Mutations in an antibody Fv modelled against a bAvd-like domain-containing protein

The surface covered by the antibody is mostly helical, with a short loop running into one of the helices, and it mixes small and hydrophobic side chains with polar and charged ones. It belongs to a bAvd-like domain-containing protein from Pseudomonadota, and the sequence used may be one domain of that protein. All structures and binding outcomes described here come from computation, not from measurement.

Target sequence: MAITSELPIYKVAYDLLDAITDLARNMPRDFKQSIGGKLRDECVEIVTLIFRANCAREKTPHLDALIERLQVAELLLRLSRDKVLISTGQYAKAIALTDKVGKQAGGWRKYAMSPASSGSRP

Starting Fv: VH: EVQLVESGGGLVQPGGSLRLSCAASGFTISSSWMHWVRQAPGKGLEWVASIILDVDYLSYADSVKGRFTISADTSKNTAYLQMNSLRAEDTAVYYCARSHQSDDISDDRDHFDYWGQGTLVTVSS VL: DIQMTQSPSSLSASVGDRVTITCRASQSVSSYLAWYQQKPGKAPKLLIYSASSLQSGVPSRFSGSRSGTDFTLTISSLQPEDFATYYCQQSFAVPFTFGQGTKVEIK

Predicted complex (target, then binder):
Amino acid sequence: MAITSELPIYKVAYDLLDAITDLARNMPRDFKQSIGGKLRDECVEIVTLIFRANCAREKTPHLDALIERLQVAELLLRLSRDKVLISTGQYAKAIALTDKVGKQAGGWRKYAMSPASSGSRP
Amino acid sequence: EVQLVESGGGLVQPGGSLRLSCAASGFTISSSWMHWVRQAPGKGLEWVASIILDVDYLSYADSVKGRFTISADTSKNTAYLQMNSLRAEDTAVYYCARSHQSDDISDDRDHFDYWGQGTLVTVSS
Amino acid sequence: DIQMTQSPSSLSASVGDRVTITCRASQSVSSYLAWYQQKPGKAPKLLIYSASSLQSGVPSRFSGSRSGTDFTLTISSLQPEDFATYYCQQSFAVPFTFGQGTKVEIK
């Protein structure tokens, strides 16, 4: 079992959380606690699910939950852009990070479902 | 050196179509935002469309939605603007411009730092 | 859409004058505001980005400032090459709207 903080997907997910924290801090006051807070909570949960998947024998349930949380984060990012709460640049950077996490989570899920698989994260 | 060269402008009748090209050199368009901005004769600047290749994000001014399509070919380092159902009010000089996309969330990358010299599109009967 | 209201629409000035051009956003654009200079028959040229940051190669007589949704371009001592049209642009959200322009002419 690899140390979670050394996993490539963990590093990208941490960068996402860092980016979300910055963009939420710059939201108008009325939205920091609502949309901003929810975005942050979703990204913290994404990091948590990476840890759970790394530690669990059955990884697929945690990776499925992680992928779902990414979709919610992407929805909240689109809503934030549509309501002009974040800049288009902030939106684009955050979406690129969610895409990276999603691709790595999908690859990990595929690997974990493989009959030849019994190992650590790739 | 960064260069942007537009081509494909010309005279077209209302309802016609044109495709504009923006050939880029000195940078890779896949790492940048690419934009089209137009200027009608004697008028100001109007943003038309943007493409962010990294995340497949496209955006259009309301005045051109459904008629214009922005695209890019990374193998040719070229952005395009397909203009359909052209109207007299689309008559303008069309500029392409870039803004550089950075991985640093704190980096301001929305300003248009390089522009082409423009290509004239005239829509008249 | 975020409207950018630029004033004045034109002004006449002499070499050496201090020139001030203002731009107001209809809602907050943070500091995502750029200023461009355009001479007849030429493409726009970036002067100021992020409301107050001077683009490389632009003379220090150009400066930008922000107060809330009000933005100002200042030319401290107008030079012959500064007679042009100036545009502000917000880059916070699509559509990336421009002000209507300010023509600076020789008095």

Residues are numbered sequentially along each chain, not by an antibody numbering scheme. Antibody residues are labelled heavy-chain or light-chain. Each trial is made on, and compared with, the best design so far, called the template.

Trial 1 combines light-chain Y32P and F96L. In the starting design, the CDR-L1 tyrosine rests against target S87 and hydrogen-bonds to it, while the CDR-L3 phenylalanine lies against target T88. The pair is disfavored by the calculation. No reliable binding mode emerges, so new contacts cannot be described, and this trial alone cannot assign the loss to either mutation.

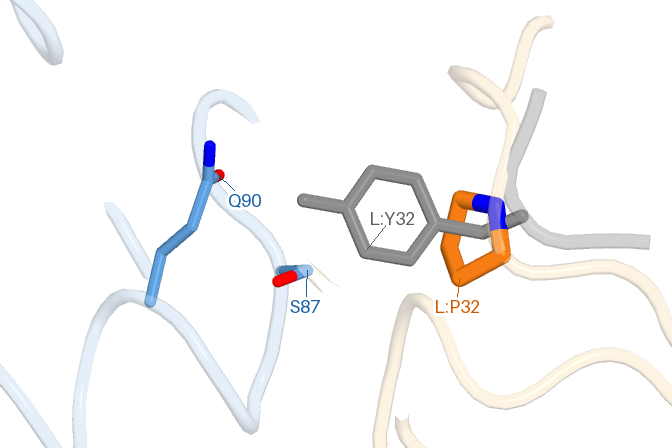
Light-chain Y32P near target S87 and Q90, with the old side chain in gray, the new one in orange and target residues in blue. Only one of the repeated predictions is pictured each time, with dashes for its possible hydrogen bonds; only those that persist from model to model count as bonds in the text.

Trial 2 makes light-chain F96L alone, replacing the ring that meets target T88. The design ranks far lower, and again the antibody cannot be placed with confidence. Leucine is also hydrophobic, so the size and flat shape of the ring probably matter here.

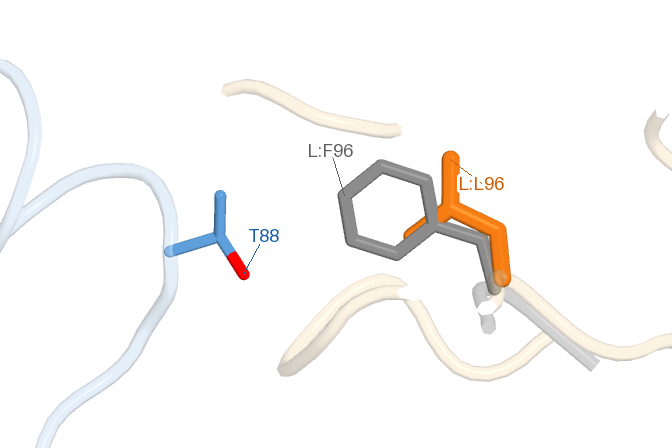
Light-chain F96L beside target T88.

Trial 3 introduces heavy-chain D107H in CDR-H3, where the aspartate hydrogen-bonds to target K93 through its backbone. The ranking is essentially unchanged. Histidine makes no lasting contact with the target, and light-chain F92 loses part of its hydrogen bonding to target T88. Neither interaction appears essential in this template.

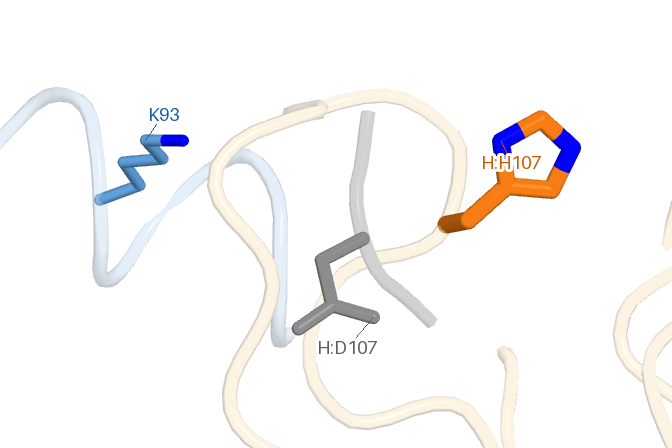
Heavy-chain D107H beside target K93.

Trial 4 makes heavy-chain I105P. This CDR-H3 isoleucine touches target A19 and K93 and forms a backbone hydrogen bond to the lysine. The calculation has no clear preference between the two designs. Proline only grazes K93, which suggests that the isoleucine's contacts add little or are compensated elsewhere.

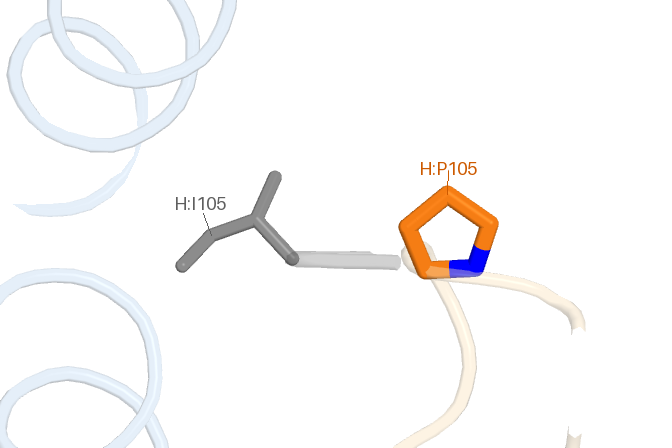
Heavy-chain I105P, with the old binder superimposed on the new pose and no target residue near enough to draw.

Trial 5 pairs light-chain Y32L and F92L. The tyrosine contacts and hydrogen-bonds to target S87, while the CDR-L3 phenylalanine covers target V84, I86 and S87 and hydrogen-bonds to T88 through its backbone. The pair is computed to be roughly neutral. Light-chain L32 only brushes S87, whereas light-chain L92 gives up I86 but retains V84, S87 and the bonds to T88. Leucine seems to reach enough of this loop to stand in for the ring.

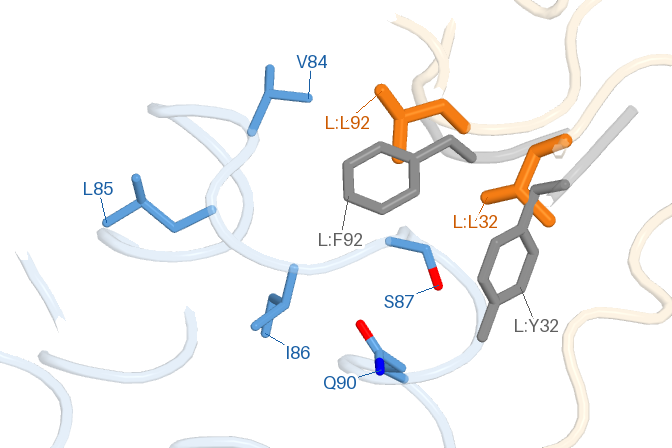
Light-chain F92L and Y32L with target V84, L85, I86, S87 and Q90.

Trial 6 makes heavy-chain V55I in CDR-H2, where valine sits against target I95 and A96. The mutation is expected to enhance affinity and enters the template. Isoleucine holds both contacts and extends to target Y91 and A92. Its extra carbon probably lets it bury more of this largely nonpolar helix face.

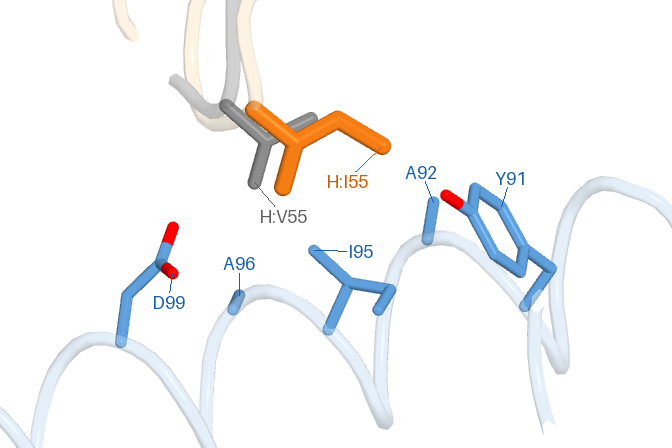
Heavy-chain V55I with target Y91, A92, I95, A96 and D99.

Trial 7 tests heavy-chain S106R, at a CDR-H3 serine that makes only glancing contact with target K93. The design ranks about level with the template, which is retained. The arginine finds no stable partner on the target, consistent with the lack of effect.

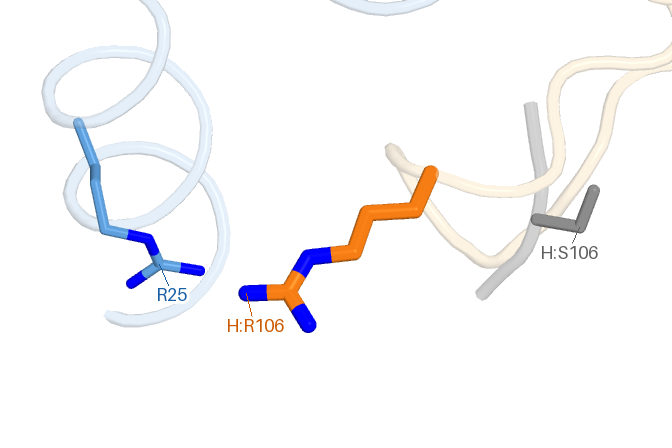
Heavy-chain S106R near target R25, with the old binder superimposed on the new pose.

Trial 8 makes light-chain F92V, replacing the ring that spans target V84, I86 and S87 and whose backbone bonds to T88. This is computed to be unfavorable. Valine keeps V84 and some bonding to T88, but loses I86, S87 and the hydrogen bond between the two backbones. Across the interface, heavy-chain I52, I55 and Y57 lose target A92, Y91 and R81, respectively, while heavy-chain I105 gains target L23 and heavy-chain D110 bonds to the backbone of target G89. Valine may be too short to hold the loop as phenylalanine or leucine does, allowing the antibody to shift.

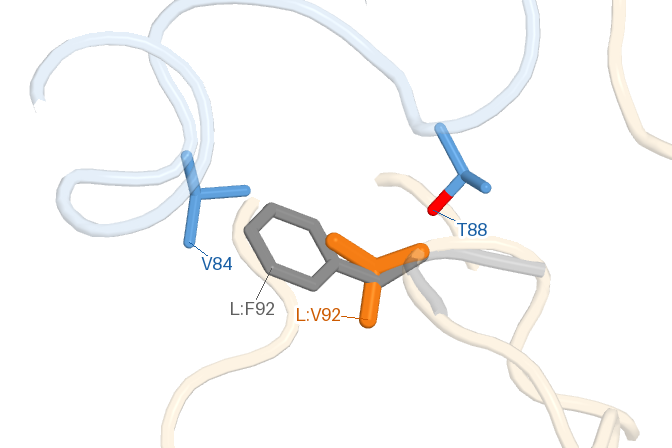
Light-chain F92V with target V84 and T88, the old binder superimposed on the new pose.

Trial 9 introduces heavy-chain I55A, where isoleucine covers target Y91, A92, I95 and A96. The calculation disfavors the mutation. Alanine reaches only A92. Together with the valine result, this suggests that the patch rewards fuller hydrophobic coverage, at least up to the size of isoleucine.

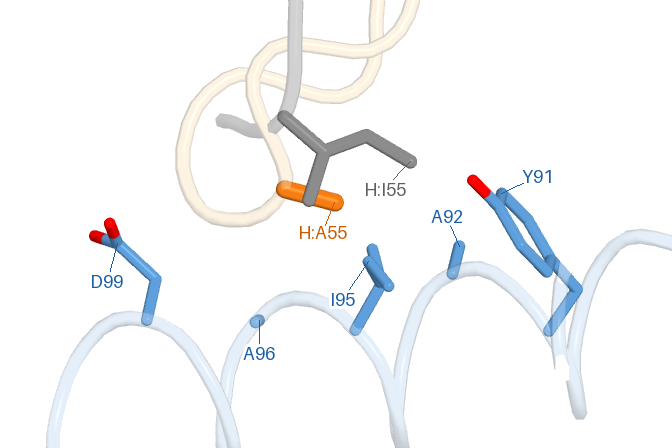
Heavy-chain I55A with target Y91, A92, I95, A96 and D99.

Trial 10 combines heavy-chain S106R with light-chain V94D in CDR-L3. The serine lightly touches target K93, and the valine is only just in contact with target T88. The pair ranks higher, and both mutations are carried forward. The arginine forms a salt bridge with target D22, and the aspartate hydrogen-bonds to T88 through both side chain and backbone. Heavy-chain Y57 contacts target Y91, while light-chain Y32 loses its hydrogen bond to target S87. Since heavy-chain S106R alone is neutral on the same template, the gain appears to need the aspartate, whose carboxylate suits the threonine hydroxyl. The salt bridge, seen only in the pair, may also contribute.

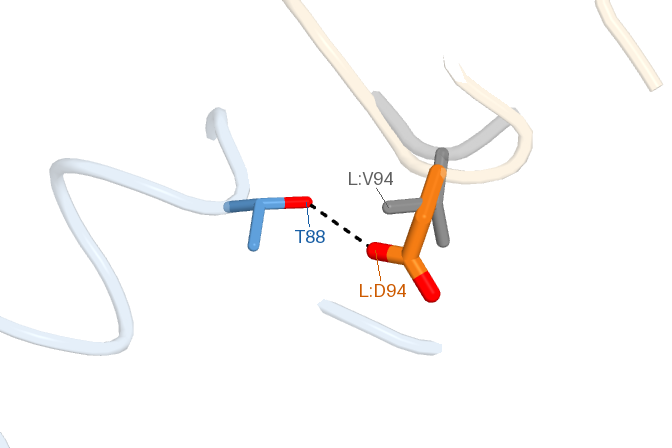
Light-chain V94D beside target T88.

Trial 11 makes light-chain F92Y and F96M. The first phenylalanine lies over target V84, I86 and S87 with a backbone bond to T88, and the second presses against T88. The pair is strongly disfavored by the calculation, which yields no trustworthy arrangement of the complex. Losing the ring at position 96 is a plausible cause, given trial 2, but the added hydroxyl at position 92 cannot be judged separately.

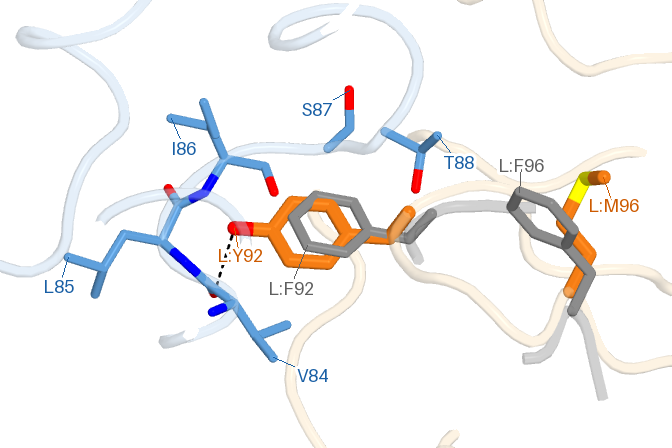
Light-chain F92Y and F96M with target V84, L85, I86, S87 and T88.

Trial 12 combines heavy-chain R106K and light-chain F96S, at the arginine paired with target D22 and the ring against target T88. These mutations are expected to reduce affinity sharply. The lysine forms a salt bridge with target D18 instead, the serine has no persistent target contact, and light-chain Y32 regains its bond to target S87. Because a salt bridge remains, removal of the ring is the likelier cause, although the two mutations are not tested apart.

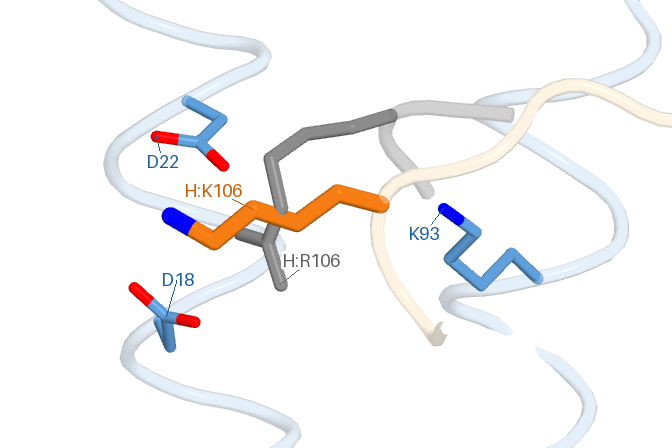
Heavy-chain R106K with target D18, D22 and K93.

Trial 13 makes heavy-chain Q101L, at a CDR-H3 glutamine with no consistent target contact. The mutation is favored by the calculation and joins the template. Leucine settles against target K93, probably exploiting the hydrocarbon stretch of the lysine side chain. Light-chain Y32 recovers its hydrogen bond to target S87, while heavy-chain I55 loses target Y91 and light-chain D94 loses its backbone bond to target T88.

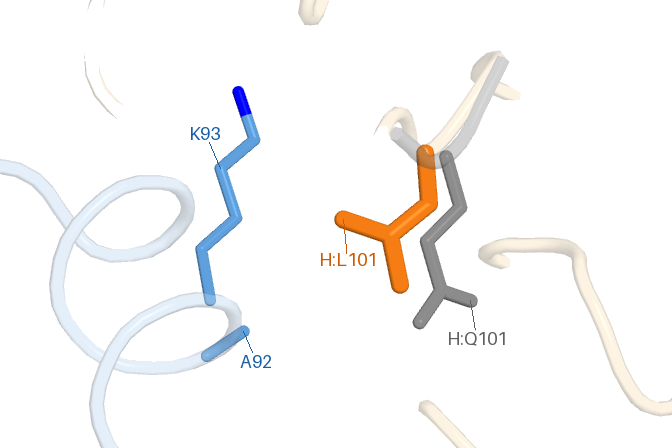
Heavy-chain Q101L with target A92 and K93.

Trial 14 tests light-chain Y32M, where tyrosine again touches and hydrogen-bonds to target S87. Predicted affinity is about the same, and the tyrosine stays. Methionine preserves the contact without the hydrogen bond. As in trial 5, the tyrosine hydroxyl seems dispensable.

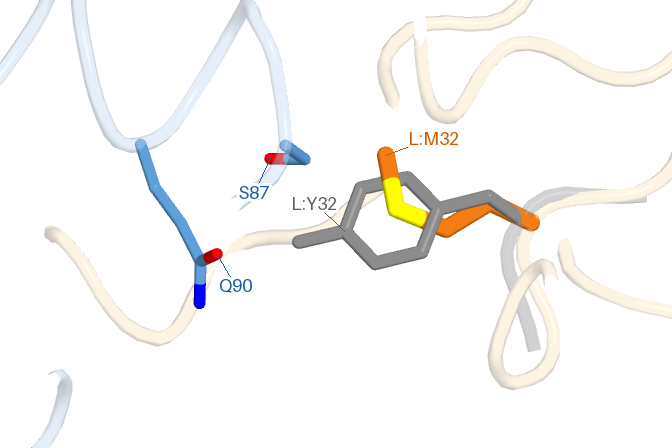
Light-chain Y32M with target S87 and Q90.

Trial 15 pairs heavy-chain Y57H with light-chain F96Y. The CDR-H2 tyrosine lies against target R81, T88 and Y91, and the phenylalanine also meets T88. The design ranks lower. Histidine touches and hydrogen-bonds to R81 but loses T88 and Y91, although heavy-chain I55 regains Y91. The new light-chain tyrosine contacts T88 and hydrogen-bonds to it, while light-chain D94 loses its own bond to that residue. The new hydroxyl may merely displace an existing partner, and the smaller histidine ring may cover too little surface, but their effects cannot be separated.

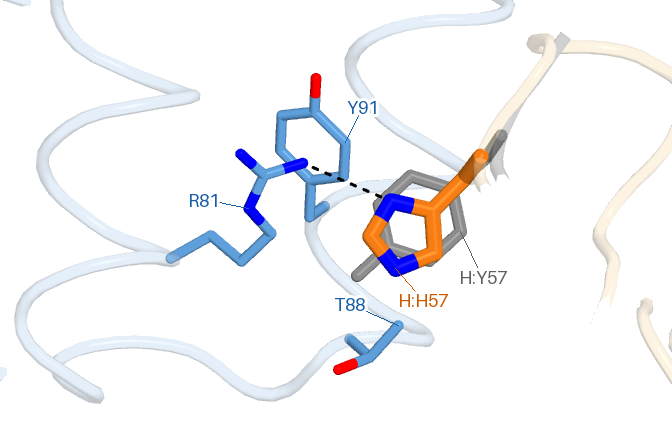
Heavy-chain Y57H with target R81, T88 and Y91.

Trial 16 makes heavy-chain D107E, lengthening the acidic residue whose backbone bonds to target K93. The change is computed to be unfavorable. Glutamate keeps the same bond, so the contacts do not explain the result, particularly as histidine loses that bond without penalty on an earlier template.

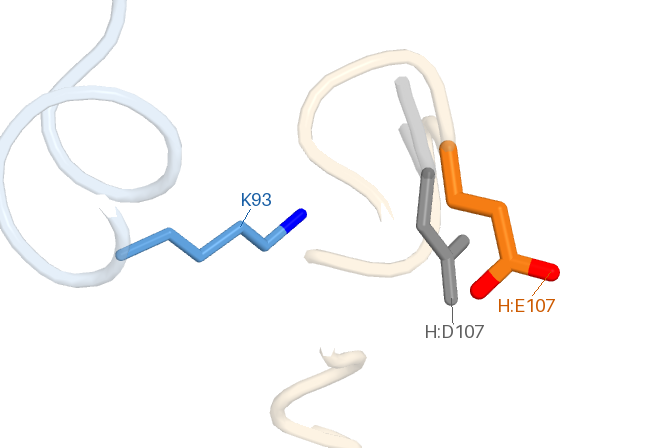
Heavy-chain D107E beside target K93.

Trial 17 combines heavy-chain Y57W and D104M. The tyrosine contacts target R81, T88 and Y91, and the CDR-H3 aspartate makes a backbone hydrogen bond to target K93. The calculation disfavors the pair. Tryptophan retains only T88, methionine keeps the bond to K93, and light-chain D94 regains its backbone bond to T88. The larger ring may fit this site poorly, or the loss of negative charge near the lysine may be costly.

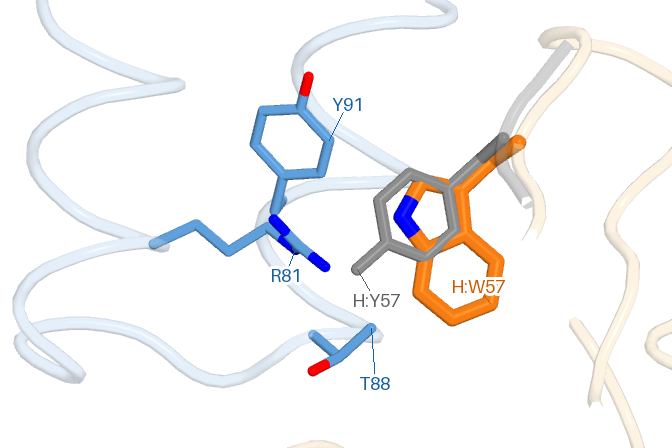
Heavy-chain Y57W with target R81, T88 and Y91.

The best design overall is the template from trial 13, carrying heavy-chain V55I, Q101L and S106R and light-chain V94D. It ranks far higher than the starting design, and its interface is predicted with confidence.

Final Fv: VH: EVQLVESGGGLVQPGGSLRLSCAASGFTISSSWMHWVRQAPGKGLEWVASIILDIDYLSYADSVKGRFTISADTSKNTAYLQMNSLRAEDTAVYYCARSHLSDDIRDDRDHFDYWGQGTLVTVSS VL: DIQMTQSPSSLSASVGDRVTITCRASQSVSSYLAWYQQKPGKAPKLLIYSASSLQSGVPSRFSGSRSGTDFTLTISSLQPEDFATYYCQQSFADPFTFGQGTKVEIK

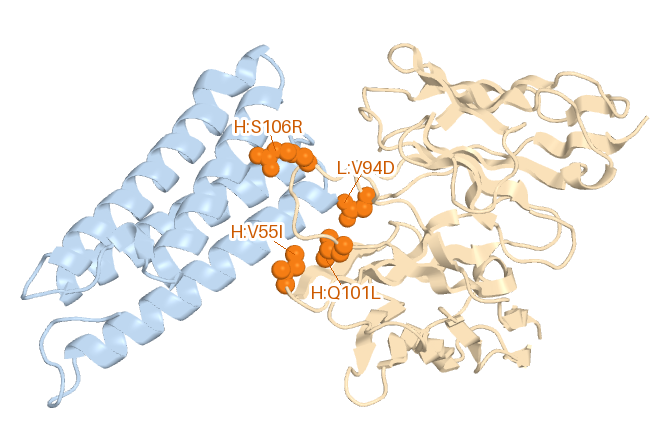
The final complex, with the target in pale blue, the binder in pale orange and side chains that differ from the start as orange spheres.

The predictions favor a binder that closely surrounds target T88, with phenylalanine at light-chain 96, aspartate at light-chain 94 as a hydrogen-bond partner, and heavy-chain W33 and Y57 alongside, though W33 is never varied. On the preceding target loop, they favor a sizeable hydrophobic residue at light-chain 92, phenylalanine or possibly leucine, that preserves the backbone bonding to T88. They also favor aliphatic side chains against the helix: isoleucine at heavy-chain 55 over target A92, I95 and A96, and leucine at heavy-chain 101 beside target K93. Arginine at heavy-chain 106 can pair with target D22, but shows no computed benefit on its own.

Light-chain 32 tolerates leucine or methionine in the designs tried, and heavy-chain 105 tolerates proline. The calculations argue most strongly against removing the aromatic ring at light-chain 96, and also against valine at light-chain 92, alanine at heavy-chain 55 and glutamate at heavy-chain 107. They favor keeping tyrosine at heavy-chain 57 as well, with less certainty, because its replacements are tested only alongside other mutations.